Side-chain swaps in a minibinder directed at TsaE

The site considered here asks a binder to solve two chemical problems at once. It presents tyrosine, methionine and proline side chains that invite nonpolar contact, yet it also carries glutamates and aspartates, whose charges are costly to remove from water unless a polar partner is supplied. The target is the tRNA threonylcarbamoyladenosine biosynthesis protein TsaE from Bacteriovoracales, and the binder is a 65-residue minibinder that meets it with two helices and an N-terminal loop. Nothing here is measured experimentally: all structures and binding effects are computational predictions.

Target sequence: MFDYKDVRHWKKVYQSDISNIIVELKESLKEPAIVVLNGPVGAGKTTFTNIFLGEDNSGSPTYSLINDCGEVVHADFYRLETAEEIMHLELPMYLEEKKYFLVEWGKDYIRDIYRELSDDFHYFQLDIESNEVKDGHDEASRNYFLKKIIF

Starting binder sequence: SNTPFEDLTPAEQERVLARMHFDWYSRKIVEYRALRAEQGSLSPKDLRKYNRALDRAAFQARKLQ

Folding the sequences together gives this model.
């Protein structure tokens, strides 16, 4: 349903390097930006999100699936069951004057989000995949692929 | 009478959210009407947002009845 345009990628990234990747990612985005974090369970979406948010992680009590974290809003749509539920989140209110909207498990809802926000935001997808753990390492490296979403 | 949101019943929580959403869209409606009065019309983008705000405000108002 969508076309994607490759923007940038980072390969063989370890957790200690993610903050540097985020700096480069923000330079590659056009604000205000929605970034759909896409990858299987365990790919590292939540880890990326937590580092992106920094110490202001989960600053305000949420009234729904949406967390207001200063200039960043984060949502995790894992438990949504229907696309209609997106409309009921009232995204335009929560995203007013925000720079970034980070969405875990949002790939299936991209059209619904676009219906709510239209071209007020620039839409991106970050595909995250985990590599196999190599001998001599305690963790898997990850690959990150930033794409622009074309409607 | 000043119960924290998290201690409200689900029905009470729904009404709090409906009021908050209704009030926000009501302000947006006023803003779009003022913009239309200033400019003579709304752009296609602003018209879509205005109509959306009308629809969502009406939806939230039904929850508050």
């Amino acid at each position: 349903m969508f076309d994607y345009k490759d923007v940038r990628h980072w390969k063989k990234v370890y957790q200690s390097d993610i903050s540097n990747i985020i700096v480069e990612l923000k330079e590659s985005l056009k604000e205000p930006a929605i970034v759909v974090l896409n990858g299987p369970v365990g790919a590292g979406k939540t880890t990326f999100t937590n580092i992106f948010l920094g110490e202001d992680n989960s600053g305000s009590p949420t009234y729904s699936l949406i967390n207001d974290c200063g200039e960043v809003v984060h949502a995790d749509f894992y438990r949504l069951e229907t696309a209609e539920e997106i409309m009921h989140l009232e995204l335009p209110m929560y995203l007013e004057e925000k720079k970034y909207f980070l969405v875990e498990w949002g790939k299936d809802y991209i059209r619904d989000i676009y219906r709510e926000l239209s071209d007020d935001f620039h839409y991106f997808q970050l595909d995250i995949e985990s590599n196999e753990v190599k001998d001599g390492h305690d963790e898997a490296s990850r690959n990150y692929f930033l794409k622009k979403i074309i409607f | 009478s000043n119960t924290p949101f998290e201690d409200l019943t689900p029905a009470e929580q729904e009404r709090v959210l409906a009021r908050m959403h209704f009030d926000w869209y009501s302000r947006k409606i006023v803003e779009y009407r003022a913009l239309r009065a200033e400019q003579g019309s709304l752009s296609p983008k602003d018209l879509r947002k205005y109509n959306r705000a009308l629809d969502r405000a009406a939806f939230q108002a039904r929850k508050l009845q």

Each mutant is made from the best design so far and compared with it, and its swaps are carried forward only where stated.

(1) Grafting leucine 17 to valine, arginine 52 to asparagine and phenylalanine 59 to tyrosine onto the starting design loosens its predicted grip on the target. Beforehand, binder Leu17 in helix 1 rests against target Tyr63, while in helix 2 Arg52 forms a salt bridge with target Glu116 and Phe59 lies against target His88. The mutant cannot be placed reliably on the target, so its contacts are unknown. A shorter nonpolar side chain and a lost charge are plausible costs, but the three swaps cannot be separated.

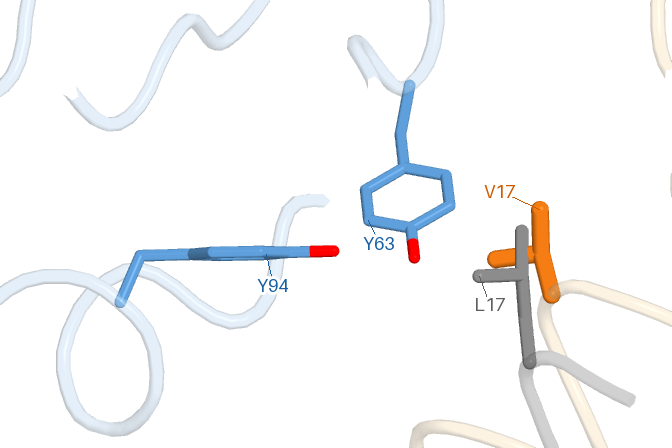
Binder leucine 17 to valine is shown near target Tyr63 and Tyr94, with the old side chain in gray, the new one in orange and target residues in blue. Here and below, any dashes link polar atoms that lie close in one sampled model; the text goes by what most predictions agree on, which may be fewer bonds.

(2) The next mutant combines phenylalanine 5 to leucine, arginine 52 to glutamate and arginine 56 to leucine; predicted binding is greatly diminished. In the starting binder, loop residue Phe5 touches target Tyr63, and Arg56 in helix 2 engages target Met87 by packing, His88 by a hydrogen bond and Glu90 by a salt bridge. No trustworthy arrangement emerges for the mutant. Leucine cannot supply those polar bonds, and glutamate at binder position 52 would probably repel target Glu116, although no single swap can be blamed.

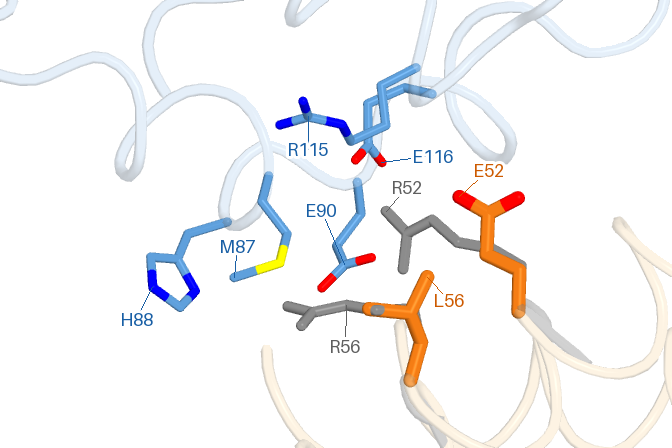
Arginine 56 to leucine and arginine 52 to glutamate are laid onto the earlier design's pose, beside target Met87, His88, Glu90, Arg115 and Glu116.

(3) For the binder in complex with the target, histidine 21 to phenylalanine is predicted to be an affinity-neutral change. Binder His21, in helix 1, sits against target Glu90 and Met93 and hydrogen-bonds to target Tyr94. Phenylalanine keeps the same neighbours but meets Tyr94 through packing. The added nonpolar contact may roughly repay the lost hydrogen bond, and the starting design stays in place.

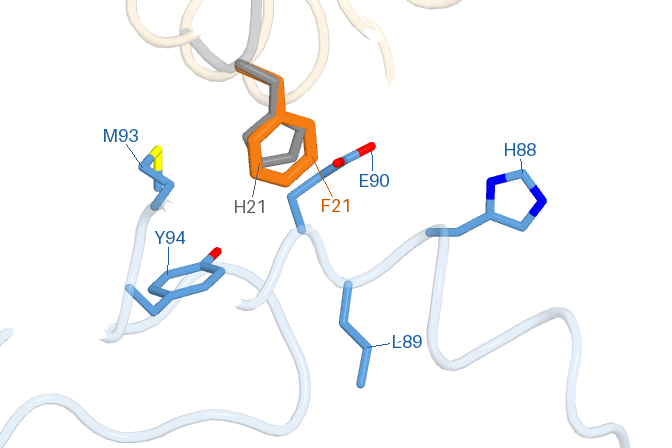
Histidine 21 to phenylalanine is shown among target His88, Leu89, Glu90, Met93 and Tyr94.

(4) In the presence of phenylalanine 5 to lysine, histidine 21 to phenylalanine and serine 26 to threonine, modelled binding appears enhanced. Binder Lys5 preserves the loop's contact with target Tyr63, and binder Phe21 again trades its hydrogen bond to target Tyr94 for packing. Position 26, in helix 1, has no lasting target contact as either residue. Elsewhere, target Tyr63 gains binder Gln13 as a partner and loses binder Met20. Since the swap at position 21 is neutral alone, the gain presumably involves the others or their combination, but the contacts do not show how. All three are carried forward.

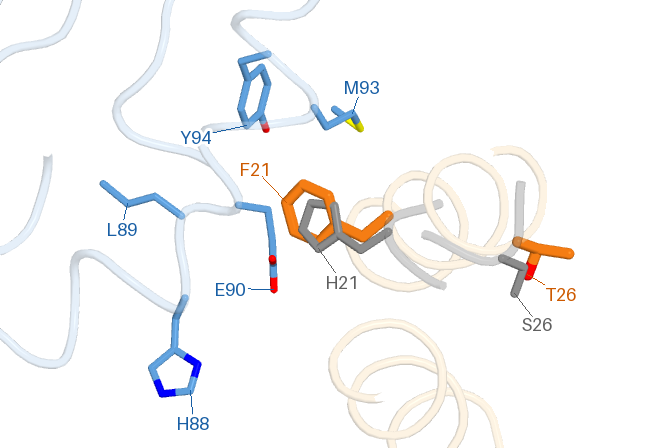
Histidine 21 to phenylalanine and serine 26 to threonine are shown with target His88, Leu89, Glu90, Met93 and Tyr94.

(5) What leucine 8 to phenylalanine does to predicted binding is leave it much as it is. Binder Leu8, in the loop, only grazes target Tyr63, and the larger ring finds no lasting contact. Little seems to be lost or gained, and Leu8 stays.

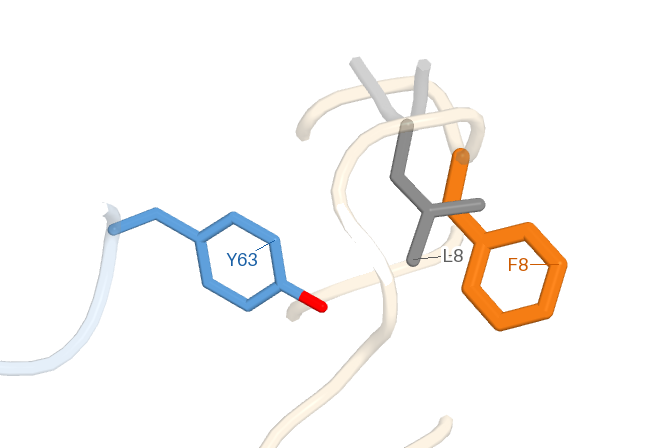
Leucine 8 to phenylalanine is shown near target Tyr63.

(6) The lysine 45 to arginine mutant, modelled in complex with the target, is seemingly no different as a binder. At this helix 2 position, either residue forms salt bridges with Asp119 and Asp120 in a target loop. The acidic pair apparently accepts a positive charge in either form, and the binder keeps Lys45.

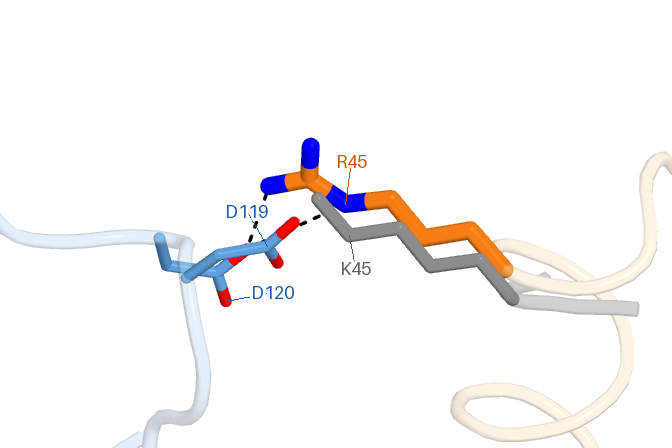
Lysine 45 to arginine is shown with target Asp119 and Asp120.

(7) Grafting glutamine 13 to phenylalanine onto the best design so far is predicted to loosen its grip. Binder Gln13, in helix 1, lies against target Tyr63, whereas phenylalanine makes no persistent contact with the target. New packing between binder Arg52 and target Pro92 does not make up the difference. A flexible side chain may reach the tyrosine where a rigid ring cannot, so a nearby aromatic residue is no guarantee of stacking.

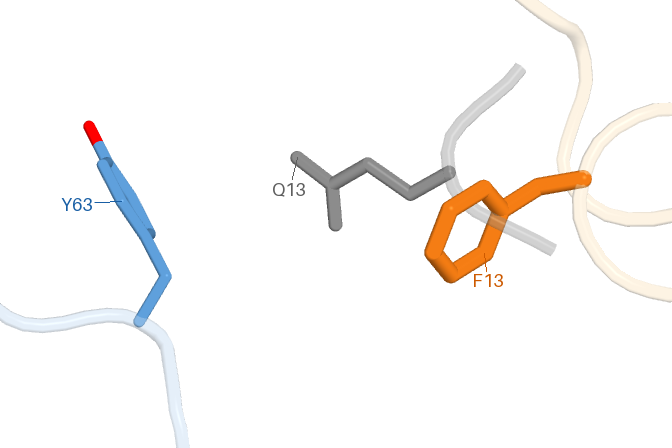
Glutamine 13 to phenylalanine is shown near target Tyr63.

(8) This mutant changes tryptophan 24 to histidine; computed binding is diminished. Binder Trp24, in helix 1, covers target Pro92, Met93 and Glu96 and hydrogen-bonds to that glutamate. Histidine keeps the hydrogen bond but packs only against Met93, which suggests that the breadth of the indole ring matters. The effects also spread: binder Lys45 and Lys49 lose their salt bridges to the target's Asp119 and Asp120 pair. Added contacts from binder Lys28 to target Glu96, and from binder Arg52 to target Pro92 and the Glu116 backbone, do not compensate.

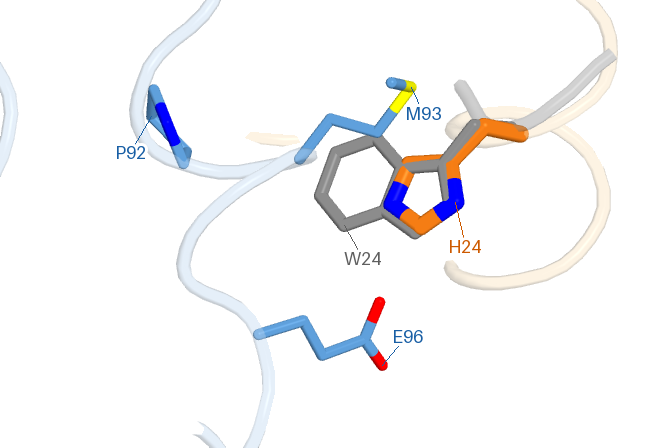
Tryptophan 24 to histidine is shown with target Pro92, Met93 and Glu96.

(9) For the modelled complex, lysine 5 to phenylalanine is an affinity-neutral change. The swap restores the binder's original loop residue, and both side chains lean on target Tyr63, lysine presumably through its hydrocarbon stem. Lys5 is retained, although it seems unlikely to account by itself for the gain in mutant 4.

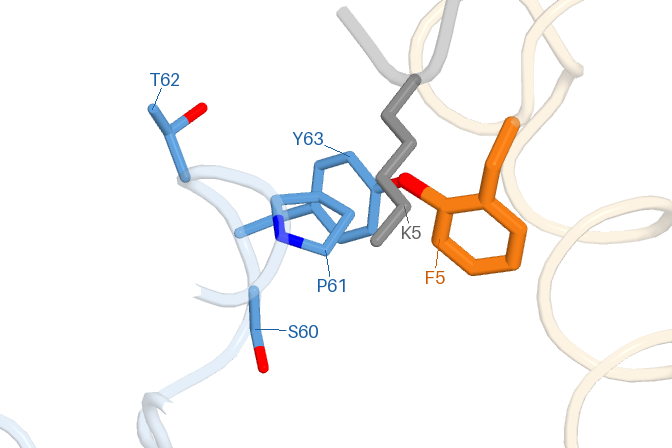
Lysine 5 to phenylalanine is shown beside target Ser60, Pro61, Thr62 and Tyr63.

(10) In the presence of leucine 8 to alanine, predicted binding appears unaffected. Trimming this loop side chain removes its glancing contact with target Tyr63, and binder Leu17 also loses its packing on that ring. Leu8 stays, but with both larger and smaller replacements tolerated, it probably contributes little.

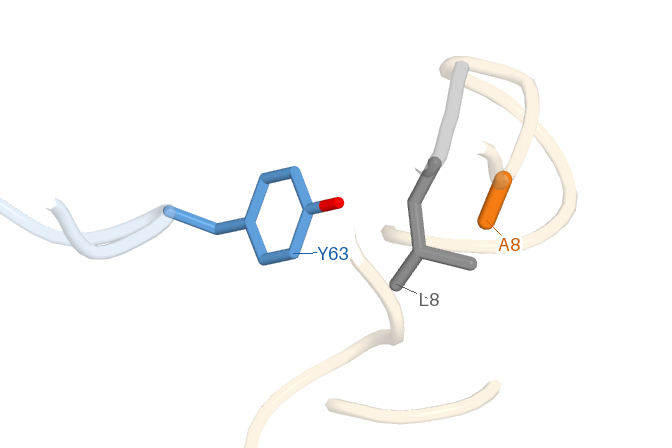
Leucine 8 to alanine is shown near target Tyr63.

(11) What glutamine 60 to tyrosine does to predicted binding is strengthen it. Binder Gln60, late in helix 2, hydrogen-bonds to target Glu90, and tyrosine keeps such a bond while also packing against the glutamate. That combination appears to outweigh the loss of packing between binder Arg56 and target Met87 and between binder Phe59 and target His88. Tyr60 is carried forward.

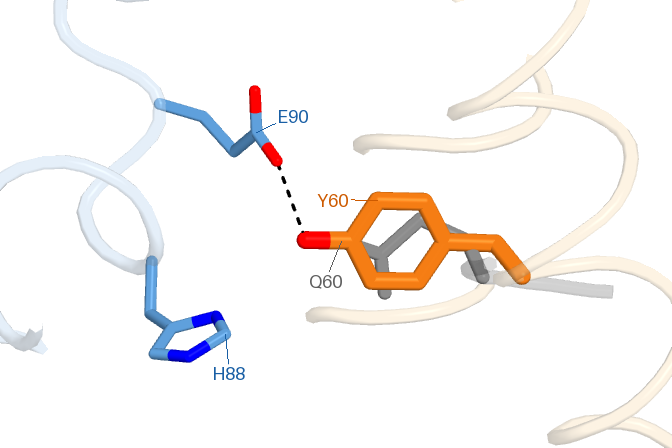
Glutamine 60 to tyrosine is shown with target His88 and Glu90.

(12) The tyrosine 60 to leucine mutant, modelled in complex with the target, is seemingly a weaker binder. Leucine has no side-chain hydrogen-bond donor and scarcely reaches target Glu90. Binder Arg56 recovers contacts with target Met87 and His88, and binder Met20 settles against target Met93, without offsetting the loss. Taken together, glutamine, tyrosine and leucine suggest that this position is best served by a donor and a packing surface in one side chain.

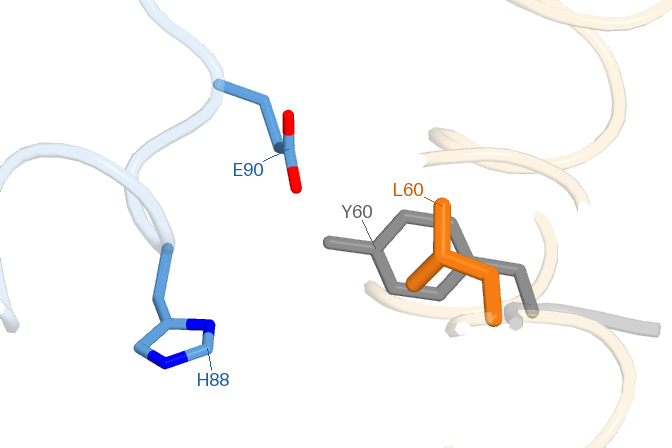
Tyrosine 60 to leucine is shown with target His88 and Glu90.

(13) Grafting glutamine 13 to lysine onto the best design so far leaves its predicted grip essentially unchanged. Like glutamine and unlike phenylalanine, lysine rests against target Tyr63, consistent with a preference for a long, flexible side chain here. Binder Arg56 and Phe59 regain packing on target Met87 and His88, respectively, with no evident benefit. This mutant is not carried forward.

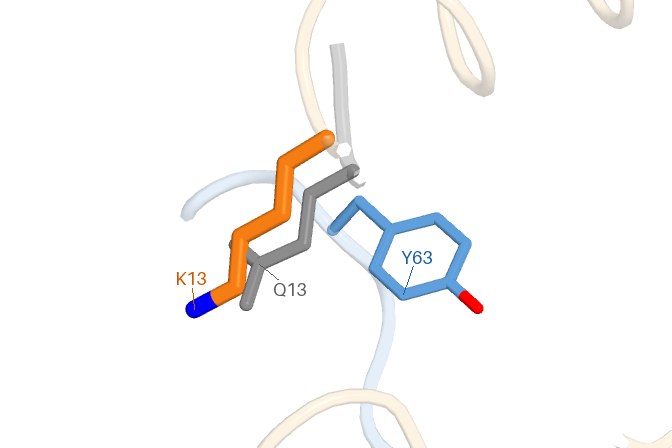
Glutamine 13 to lysine is shown near target Tyr63.

(14) Here the swap is leucine 17 to methionine; predicted binding is diminished. Both side chains reach from helix 1 to target Tyr63, so the contacts do not explain the result. One possibility is that the more flexible methionine pays a higher price for being held still than branched leucine does.

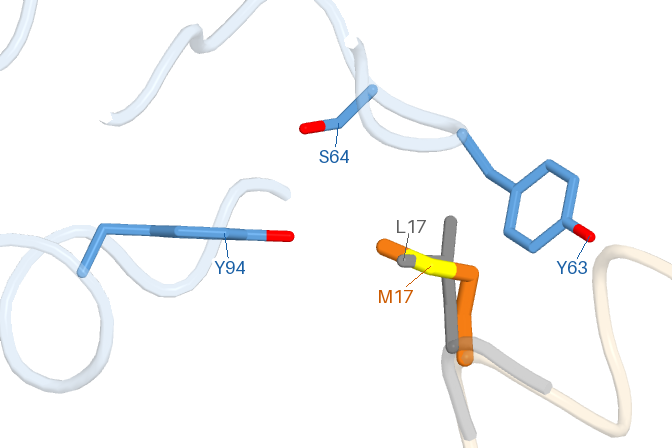
Leucine 17 to methionine is shown with target Tyr63, Ser64 and Tyr94.

(15) For the binder in complex with the target, methionine 20 to arginine is computed to be an affinity-enhancing change. Binder Met20, in helix 1, only brushes target Met93, and arginine makes similarly light contact with target Thr62, Met93 and Tyr94. Meanwhile binder Arg56 gains a hydrogen bond to target His88, and binder Lys5 leaves target Tyr63. A long side chain with a polar tip may suit this partly polar patch, though such faint contacts make the explanation tentative. Arg20 is carried forward.

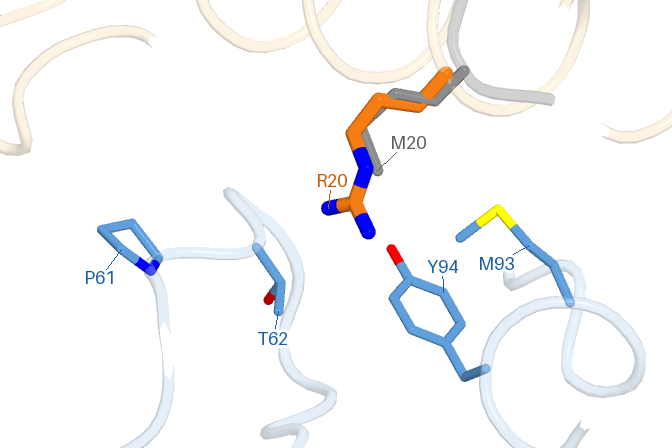
Methionine 20 to arginine is shown among target Pro61, Thr62, Met93 and Tyr94.

(16) In the presence of arginine 19 to glutamine, modelled binding appears unaffected. Although it adjoins Arg20 in helix 1, binder position 19 holds no stable contact with the target as either residue. A positive charge without a partner seems to add little, even against an acidic site. Arg19 stays.

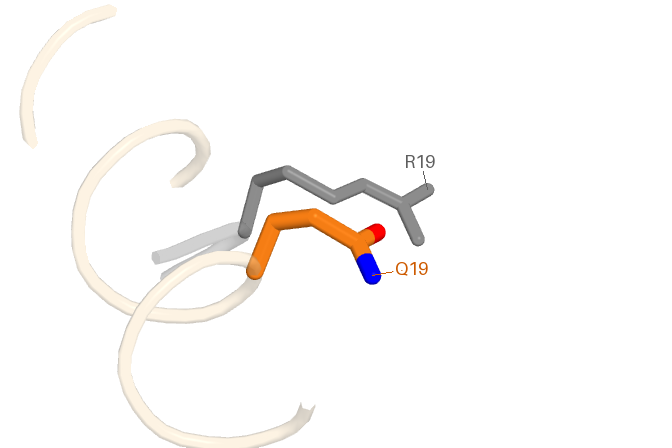
Arginine 19 to glutamine is shown with no target residue close enough to be drawn.

(17) What arginine 20 to leucine, tryptophan 24 to phenylalanine and arginine 52 to glutamate together do to predicted binding is weaken it greatly. The modelled complex is too uncertain for new contacts to be read. Leucine removes the polar tip near target Thr62, and phenylalanine cannot donate tryptophan's hydrogen bond to target Glu96. Glutamate reverses the charge of binder Arg52, which by now pairs with target Glu90 as well as Glu116. Charge repulsion is a plausible cause shared with mutant 2, but neither mutant isolates it.

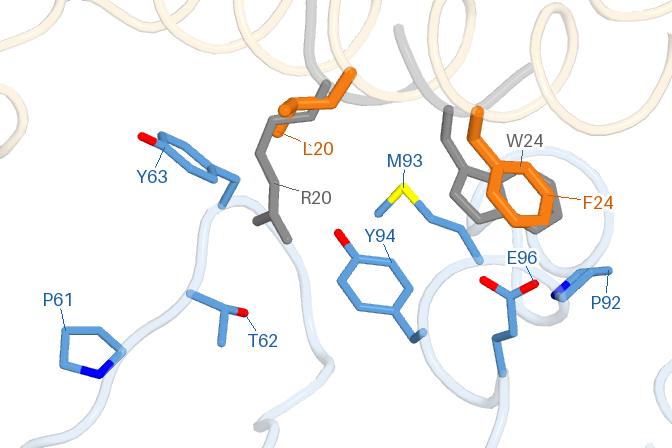
Tryptophan 24 to phenylalanine and arginine 20 to leucine are shown with target Pro61, Thr62, Tyr63, Pro92, Met93, Tyr94 and Glu96.

(18) The mutant with glutamine 13 to lysine, tyrosine 25 to arginine and aspartate 55 to threonine, modelled in complex with the target, is seemingly a stronger binder. In helix 1, binder Arg25 replaces tyrosine's hydrogen bond and packing at target Glu90 with a salt bridge, and binder Lys13 keeps the contact with target Tyr63. Position 55, in helix 2, has no lasting target contact before or after. Binder Arg20 gains packing on target Tyr63, while salt bridges from binder Arg27 to target Glu96 and from binder Arg52 to target Glu90 disappear. Since Lys13 alone is neutral in an earlier design, the new salt bridge and the removal of a negative charge are the likelier causes, though neither is tested separately. All three swaps are carried forward.

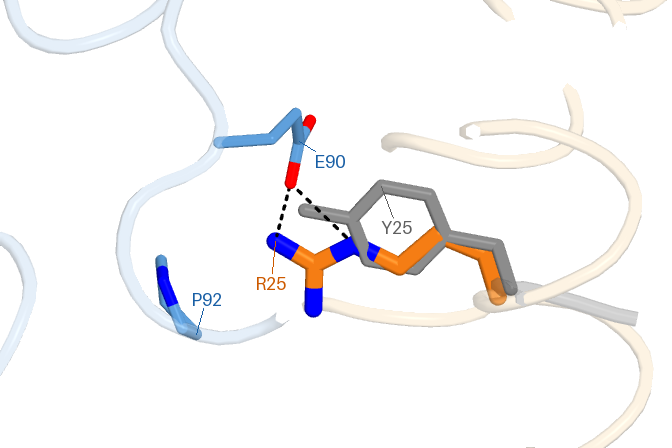
Tyrosine 25 to arginine is shown with target Glu90 and Pro92.

Mutant 18 is the best design overall, with a confidently modelled interface and predicted binding far better than that of the start. It differs from the starting binder in having Lys5, Lys13, Arg20, Phe21, Arg25, Thr26, Thr55 and Tyr60.

Final binder sequence: SNTPKEDLTPAEKERVLARRFFDWRTRKIVEYRALRAEQGSLSPKDLRKYNRALTRAAFYARKLQ

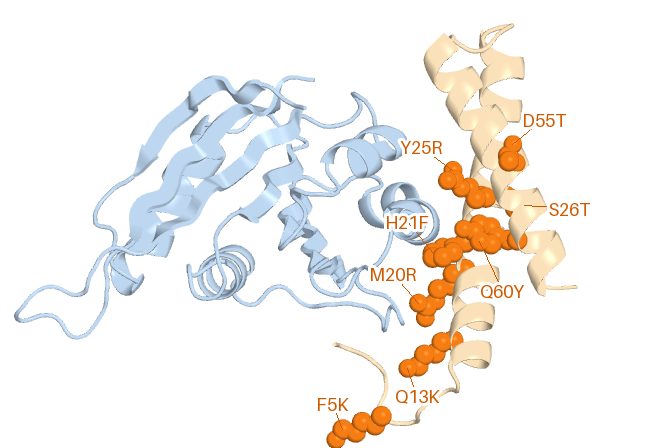
The whole final complex is shown with the target in pale blue, the binder in pale orange and the side chains that differ from the start as orange spheres.

The predictions favor a binder that covers the target's nonpolar surface closely and gives its carboxylates polar partners. On helix 1, this means a broad ring with a hydrogen-bond donor at position 24, where tryptophan spans target Pro92, Met93 and Glu96. Beside it, a ring at position 21 meets target Glu90, Met93 and Tyr94. Target Tyr63 is best accompanied by leucine at binder position 17, flexible glutamine or lysine at 13, and arginine at 20, which in the final model also hydrogen-bonds to the backbone of target Thr62. Binder loop positions 5 and 8 are more forgiving.

For the acidic residues, the predictions favor surrounding target Glu90 with binder Arg25, Arg56 and Tyr60. Binder Lys28 pairs with target Glu96, binder Arg52 with target Glu116, and binder Lys45 and Lys49 with the target's Asp119 and Asp120 pair, with arginine serving about as well at 45. The swaps to avoid are histidine at binder position 24, phenylalanine at 13, methionine at 17 and leucine at 60. On the less direct evidence of combined swaps, the predictions also disfavor removing or reversing the positive charge at binder position 52, or removing it at 56.